# Minibinder substitutions against PTS sugar transporter subunit IIA

The target is PTS sugar transporter subunit IIA from Eubacteriales.

Target sequence: MKDDKEKVKEENNRLLNEENILLGLESESKEEAIIRAGERLLENGYIDYDYIDSMIERENKISTYIGMGIAIPHGTEIGKSAVKKAGVTILQYPNGVEFQGQMAYIIIAIAAKENEHLEILSKIATALEAPNIIDEIRKIDNTSKMLEIFNI

Starting binder, 70 residues: MSPEERAALQFAEDYYIFQYNQLLLMLEFSLQPAKGEAGKAEVYAQHRRDTAALYKKYLAKRAEIIKRFS

Backbone model:
């Protein structure tokens, strides 16, 4: 049985906190959505401002939309020097944001310096295995429920 | 084909494409710290193994769905 110090340390190592989950957002442009995600990361001390430009630059190379209503904005390799600590933000758009002709209902923005991306991607894949999960996620109105589903 | 079978096959395909795109992102992130041609070659080799394994799992899932509705 883990003692209280180990439980607290384990929780403090989480990459996603409820403060970085924004629900029920009105549709906007792809660029506006990436900026909104970056501003939340900036506000909460994960990045310097230059990382936001880096995320836009990366999206313009090859879209970070990966299917099933999910986009994963992240910075360029050079832009990772603007990351202060690893973290994730999740933005929920029930009516979607258009990425490359496809609708993203969930935008998961990643700030990372090391190999945190690999764990995050694994957790996203696990969360999305169930049929109809995207329809469920689009209806979520509680940040605790979103955190439970993705458990990043 | 029933609407239920069609929906199940469509989901399996959508999920396969999603996972394939995740493997492409993993390749991107794995190449960043890789050192030299040997390090990069190992990353590409692992990516090839992972994509082959993914496709095999997809074919198995597709076959399972077809059998379920037969």
């Amino acid at each position: 049985m883990k003692d209280d110090k180990e439980k607290v340390k384990e929780e403090n190592n989480r990459l996603l906190n409820e403060e970085n989950i924004l629900l029920g957002l009105e549709s906007e442009s792809k660029e506006e959505a990436i900026i909104r995600a970056g501003e939340r990361l900036l506000e909460n001390g994960y990045i310097d401002y230059d990382y936001i430009d880096s995320m836009i630059e990366r999206e313009n190379k090859i879209s970070t939309y990966i299917g099933m209503g999910i986009a994963i904005p992240h910075g360029t390799e050079i832009g990772k020097s603007a990351v202060k600590k690893a973290g994730v933000t999740i933005l929920q758009y029930p009516n979607g944001v258009e990425f490359q002709g496809q609708m993203a209902y969930i935008i998961i923005a990643i700030a990372a310096k090391e190999n945190e991306h690999l764990e995050i991607l694994s957790k996203i894949a696990t969360a999305l295995e169930a049929p109809n999960i995207i329809d469920e996620i689009r209806k979520i109105d509680n940040t605790s429920k979103m955190l439970e589903i993705f458990n990043i | 084909m029933s609407p239920e079978e069609r929906a199940a096959l469509q989901f399996a395909e959508d999920y396969y494409i999603f996972q394939y795109n995740q493997l492409l992102l993993m390749l991107e992130f794995s190449l960043q710290p890789a050192k030299g041609e040997a390090g990069k070659a190992e990353v590409y080799a692992q990516h090839r193994r992972d994509t082959a394994a993914l496709y095999k799992k997809y074919l198995a899932k597709r076959a399972e769905i077809i059998k379920r509705f037969s």

All structures here are computational predictions, and every outcome is calculated from the modelled interface rather than measured.

## Both ends of the binding helix

Step 1 makes E28→Q and Q32→M in the binder and is predicted to be very harmful. In the baseline, E28 forms a salt bridge with target R58 and a hydrogen bond with H74, while Q32 rests against target E77. The variant cannot be placed reliably. Glutamine keeps glutamate's shape without its charge, so losing the salt bridge is a plausible cause, though M32 may contribute.

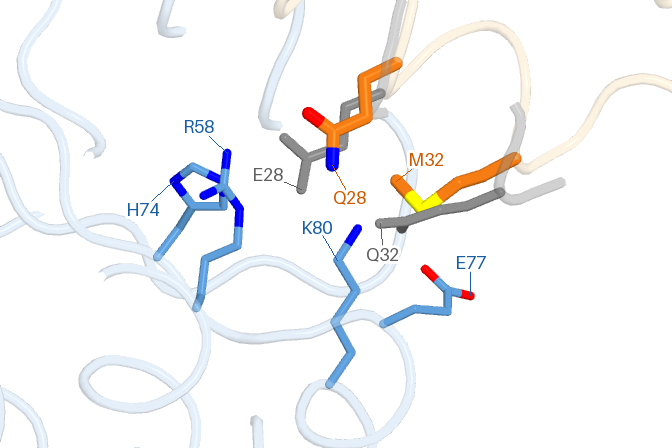
E28→Q and Q32→M, with old side chains gray, new ones orange, and target R58, H74, E77 and K80 blue. In every panel, a dashed line is a polar contact in that particular model; the text follows the consensus of the predictions, so the two can differ.

Step 2, with D14→K, Y15→H and F29→Y, is predicted to weaken binding. Binder Y15 lies against target M68, L128 and E129 and hydrogen-bonds to the A125 backbone; H15 offers only a hydrogen bond to the target's E129 backbone. Binder F18 also loses target A125, and Q22 its hydrogen bond to the target's L121 backbone. These losses seem to outweigh Y29's new hydrogen bond to target H74 and contact with L118. Position 14 only grazes target M68 either way.

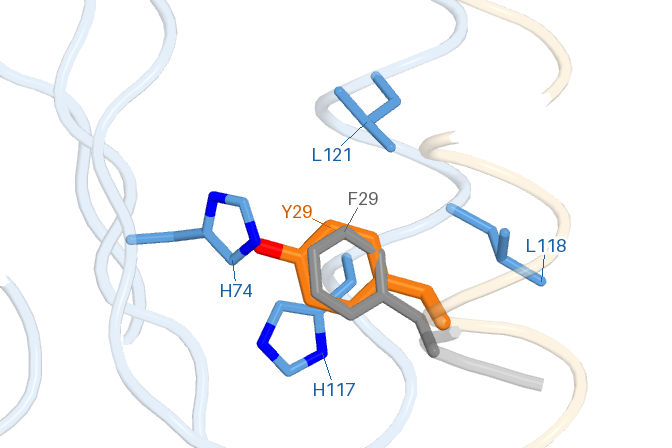
F29→Y beside target H74, H117, L118 and L121.

## The surface around target M68

Step 3 pairs F11→L with F18→Q and is computed to be strongly unfavorable. Binder F11 covers target M68 and E129 through P131, while F18 sits among target I66, G67, M68, I70, A125 and L128. No dependable pose remains, perhaps because a polar amide suits F18's greasy site poorly.

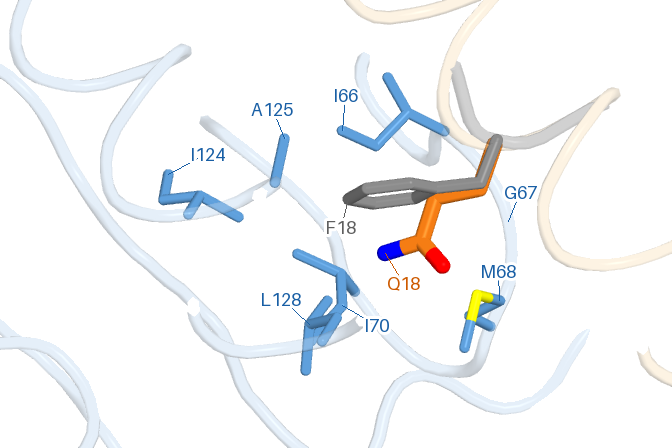
F18→Q laid onto the baseline pose, near target I66, M68, I70 and L128.

In step 4, Y15→N, F18→M and Q22→D are predicted to impair binding severely. Two binder rings disappear, along with the Q22 amide that hydrogen-bonds to the target's L121 backbone, and the binder's placement becomes uncertain. Methionine is nonpolar but lacks a flat face, and aspartate is shorter than glutamine and charged. Any of the three substitutions could matter.

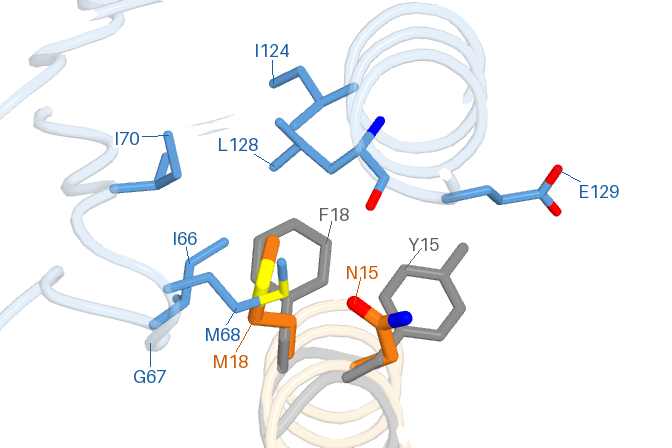
F18→M and Y15→N overlaid on the baseline pose, with target I66, M68, L128 and E129.

Step 5 tries Y15→D and E28→R, which are predicted to be highly harmful. The model finds no convincing arrangement. Judging from the old contacts, repulsion may act at both sites: aspartate replaces a ring beside target E129, and arginine replaces the acid paired with target R58.

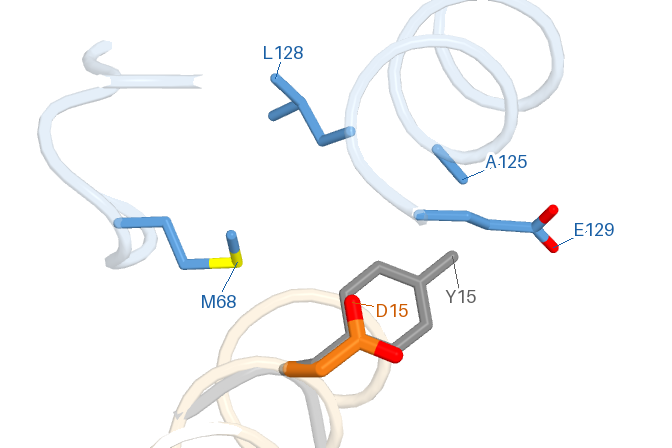
Y15→D laid onto the baseline pose, beside target M68, A125, L128 and E129.

For step 6, F11→Y and E28→A, the result is computed to be very unfavorable. Tyrosine adds a hydroxyl near target M68 and P131, and alanine can make neither of E28's polar bonds. The missing carboxylate is a reasonable suspect, but without a trustworthy pose the effects cannot be traced.

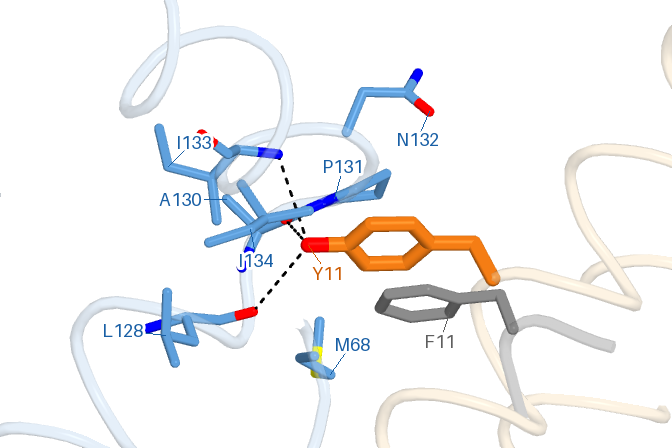
F11→Y near target M68, A130, P131 and I134.

Step 7 combines F11→L with L25→P and is predicted to weaken binding sharply. Binder L25 nestles against target I66, I72 and L121, whereas the variant has no settled position. Proline shortens that nonpolar reach and lacks the backbone NH a helix needs, so it may distort binder helix 1.

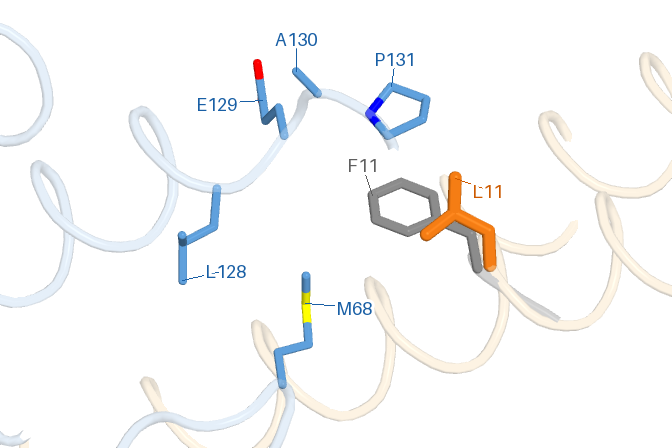
F11→L overlaid on the baseline pose, with target M68, E129, A130 and P131.

Step 8 introduces F18→N and E28→R, together predicted to impair binding greatly. A short amide replaces the ring against target I66 and I70, and a positive charge faces target R58. Either could explain why the complex is poorly defined. The starting design is still the baseline.

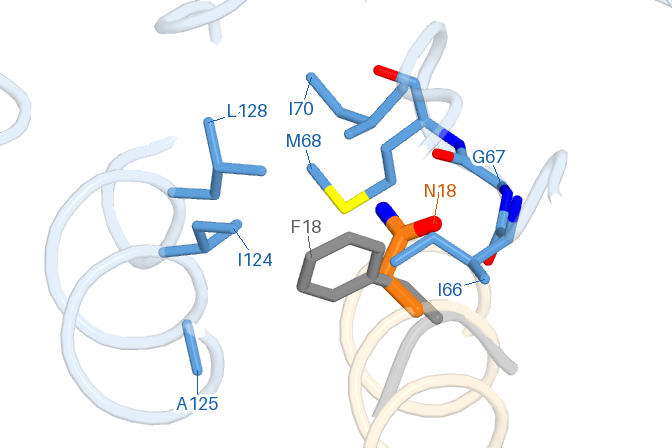
F18→N laid onto the baseline pose, among target I66, M68, I70 and L128.

Step 9 makes F11→L, Y15→F and K61→E and is predicted to improve binding. The smaller L11 keeps target M68 and P131. F15, lacking tyrosine's hydroxyl, gives up the hydrogen bond to target A125 and the contact with L128, but keeps M68 and E129 and adds A130, P131 and I134. Binder F18 trades target A125 for I134, F29 gains target L118, and Q22 loses its backbone hydrogen bond. Position 61, on binder helix 2, has no lasting target contact before or after.

Better nonpolar packing probably outweighs the lost hydrogen bonds, although no single substitution can be credited. All three enter the baseline. The result also suggests that F11→L was not the main problem in steps 3 and 7.

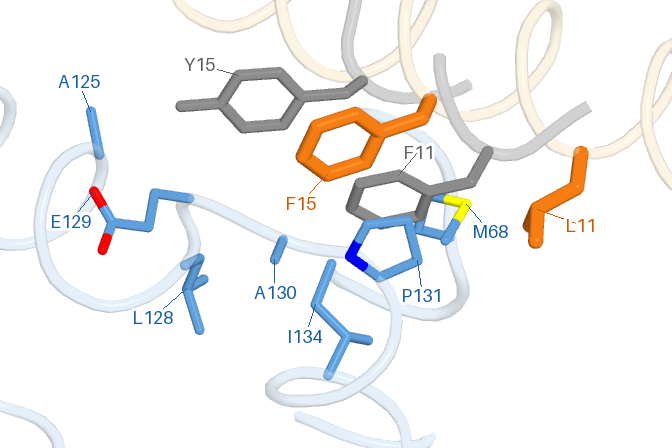
Y15→F and F11→L beside target M68, E129, P131 and I134.

## The middle of the helix and its flanks

Step 10 applies F18→V, M26→I and E28→Q to this baseline and is computed to be strongly unfavorable. No credible pose emerges. Valine probably cannot fill F18's site, isoleucine alters the side chain facing target L118 and L121, and the charge opposite target R58 is gone. Both β-branched residues also tend to suit helices less well.

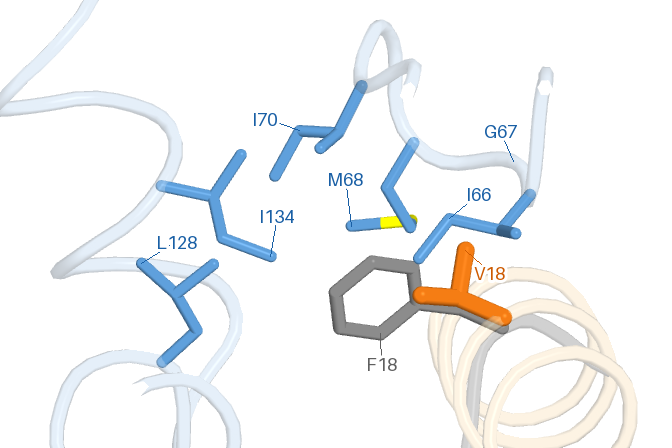
F18→V overlaid on the baseline pose, with target I66, I70, L128 and I134.

In step 11, L11→S and L25→Y are predicted to be very harmful. Serine offers little nonpolar surface to target M68 and P131, and tyrosine may be too bulky for leucine's place between target I66, I72 and L121. These readings rest on the old contacts, since the variant's position is unresolved.

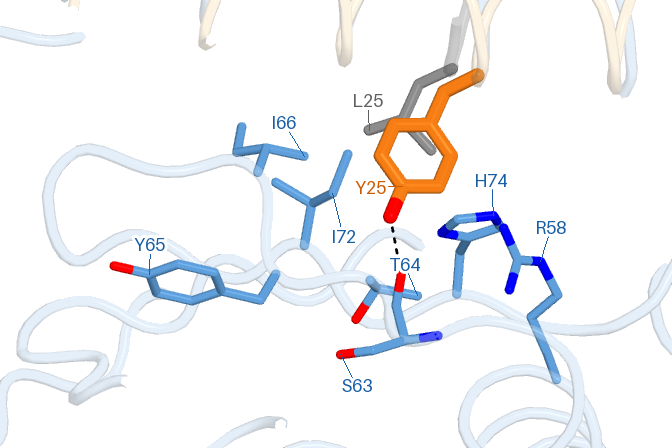
L25→Y near target R58, I66, I72 and H74.

Step 12 brings together Q19→M, E28→Q and Q32→H and is predicted to weaken binding drastically. In the baseline, Q19 only brushes target E129, while Q32 touches target E77 and hydrogen-bonds to K80. The variant cannot be located with confidence, like every other that replaces E28. This points toward the salt bridge without isolating it.

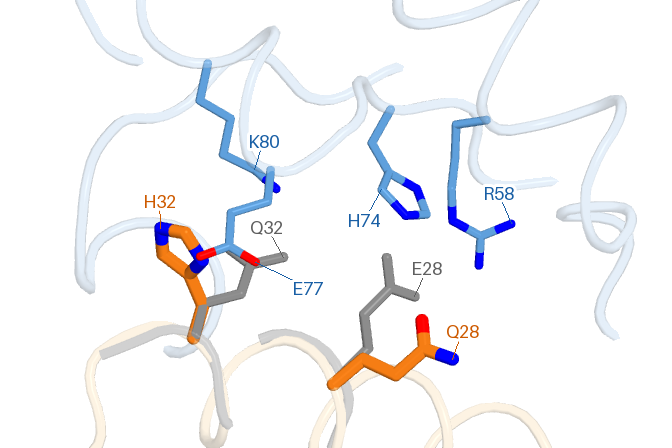
E28→Q and Q32→H laid onto the baseline pose, beside target R58, H74, E77 and K80.

Step 13, with F15→Y, F18→Q and L25→D, is computed to be highly unfavorable. The pose is again unreliable. Since the starting binder accommodates Y15, the likelier causes are the amide and the acid on either side of target I66, both costly to pull out of water onto a nonpolar surface.

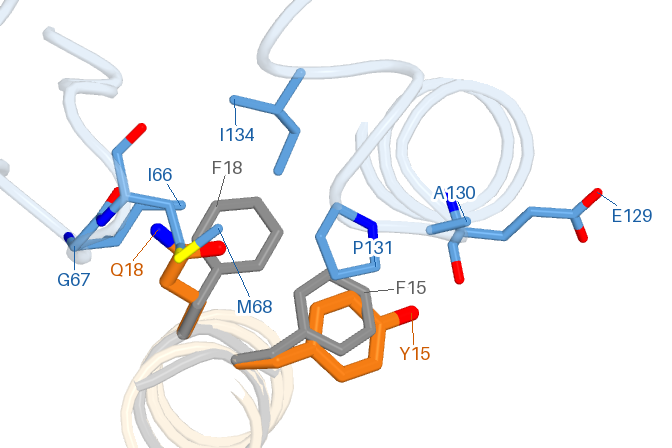
F18→Q and F15→Y overlaid on the baseline pose, with target I66, M68, P131 and I134.

## The target face from L118 to I134

Step 14 makes Q22→L and M26→F, and the pair is predicted to strengthen binding. Binder Q22, already without its hydrogen bond, simply leans on target A125; leucine keeps that contact and also reaches target I66. F26 retains methionine's contacts with target L118 and L121 and adds S122. Binder F15 loses target M68, but broader nonpolar coverage at mid-helix appears to more than compensate. Both substitutions join the baseline, their separate shares unknown.

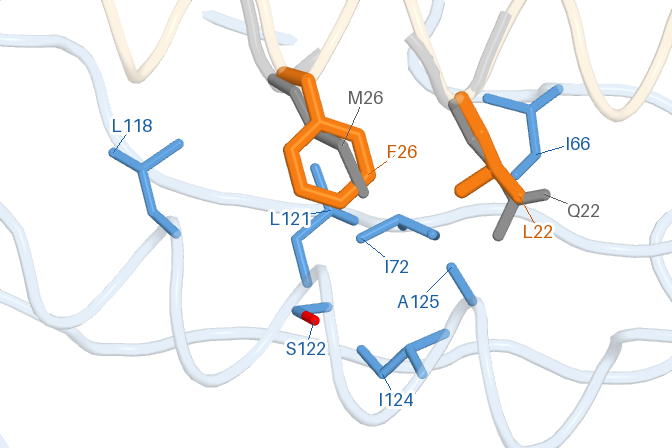
M26→F and Q22→L beside target I66, L118, L121, S122 and A125.

Step 15 tests F15→W, L25→W and F26→W, which are predicted to impair binding severely. W15 loses target I134, and W26 reaches nothing beyond phenylalanine's partners. W25 keeps target I66 but leaves I72 and L121 for R58, T64 and H74, while binder E28 loses its hydrogen bond to H74. The large indole at 25 may not fit leucine's site and so disturb the neighboring polar contacts.

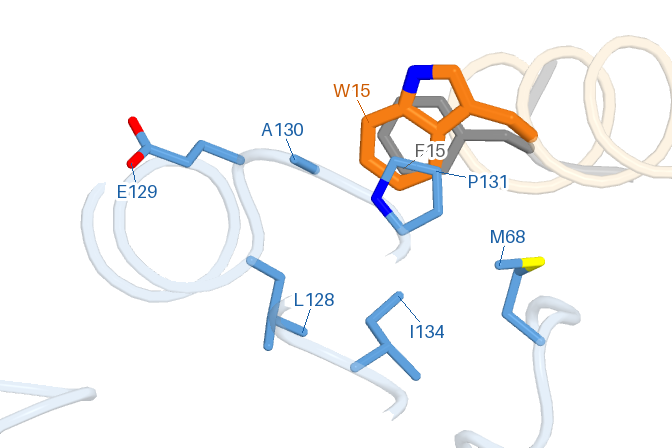
F15→W near target E129, A130, P131 and I134.

Step 16 makes F15→M, F29→V and S30→T and is predicted to be harmless, with no clear gain. M15 keeps target P131 and I134 and exchanges E129 and A130 for M68. V29 keeps target H117 and L118, loses H74 and L121, and picks up E114. T30 settles against target L118, which serine only skims. Gains and losses may cancel, and the baseline is unchanged.

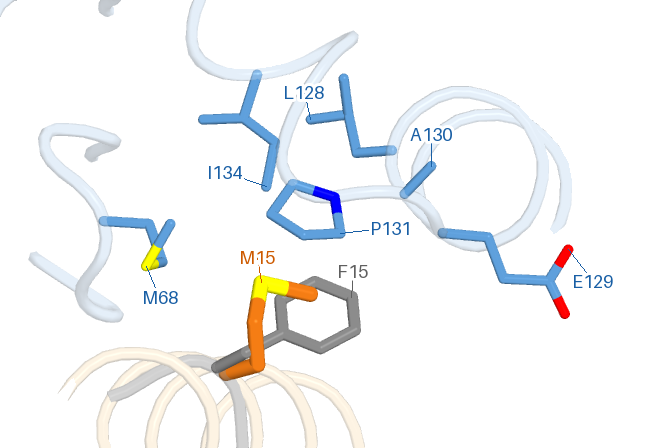
F15→M beside target M68, P131 and I134.

## The whole interface

The best design is that of step 14, carrying F11→L, Y15→F, Q22→L, M26→F and K61→E. Together these are predicted to improve binding greatly over the start.

Final sequence: MSPEERAALQLAEDFYIFQYNLLLLFLEFSLQPAKGEAGKAEVYAQHRRDTAALYKKYLAERAEIIKRFS

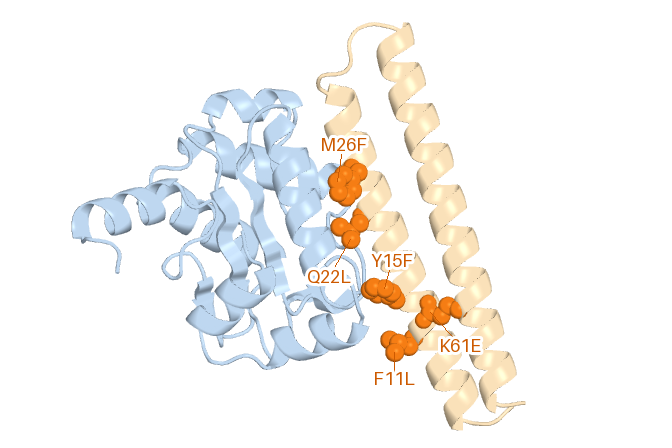
The final complex, with the target pale blue, the binder pale orange, and side chains that differ from the start as orange spheres.

The predictions favor one binder helix with a long nonpolar face and an acid near its end. At the center, F18 covers the target patch around M68, I70 and L128, and L25 fits against target I66, I72 and L121. Binder E28 pairs with target R58 and H74. Every variant replacing F18, L25 or E28 is computed to be strongly unfavorable, though always alongside other substitutions. Binder N21, never varied, hydrogen-bonds to the target's I66 backbone, and Q32 rests on target E77.

Around that core, the predictions favor leucine at binder positions 11 and 22 and phenylalanine at 15 and 26. Positions 15 and 29 seem to allow other nonpolar side chains, at least methionine and valine together with T30. The models argue against removing or reversing the charge at 28, losing the ring at 18, putting small polar residues at 11 or 15, and placing proline, an acid or a bulky aromatic at 25.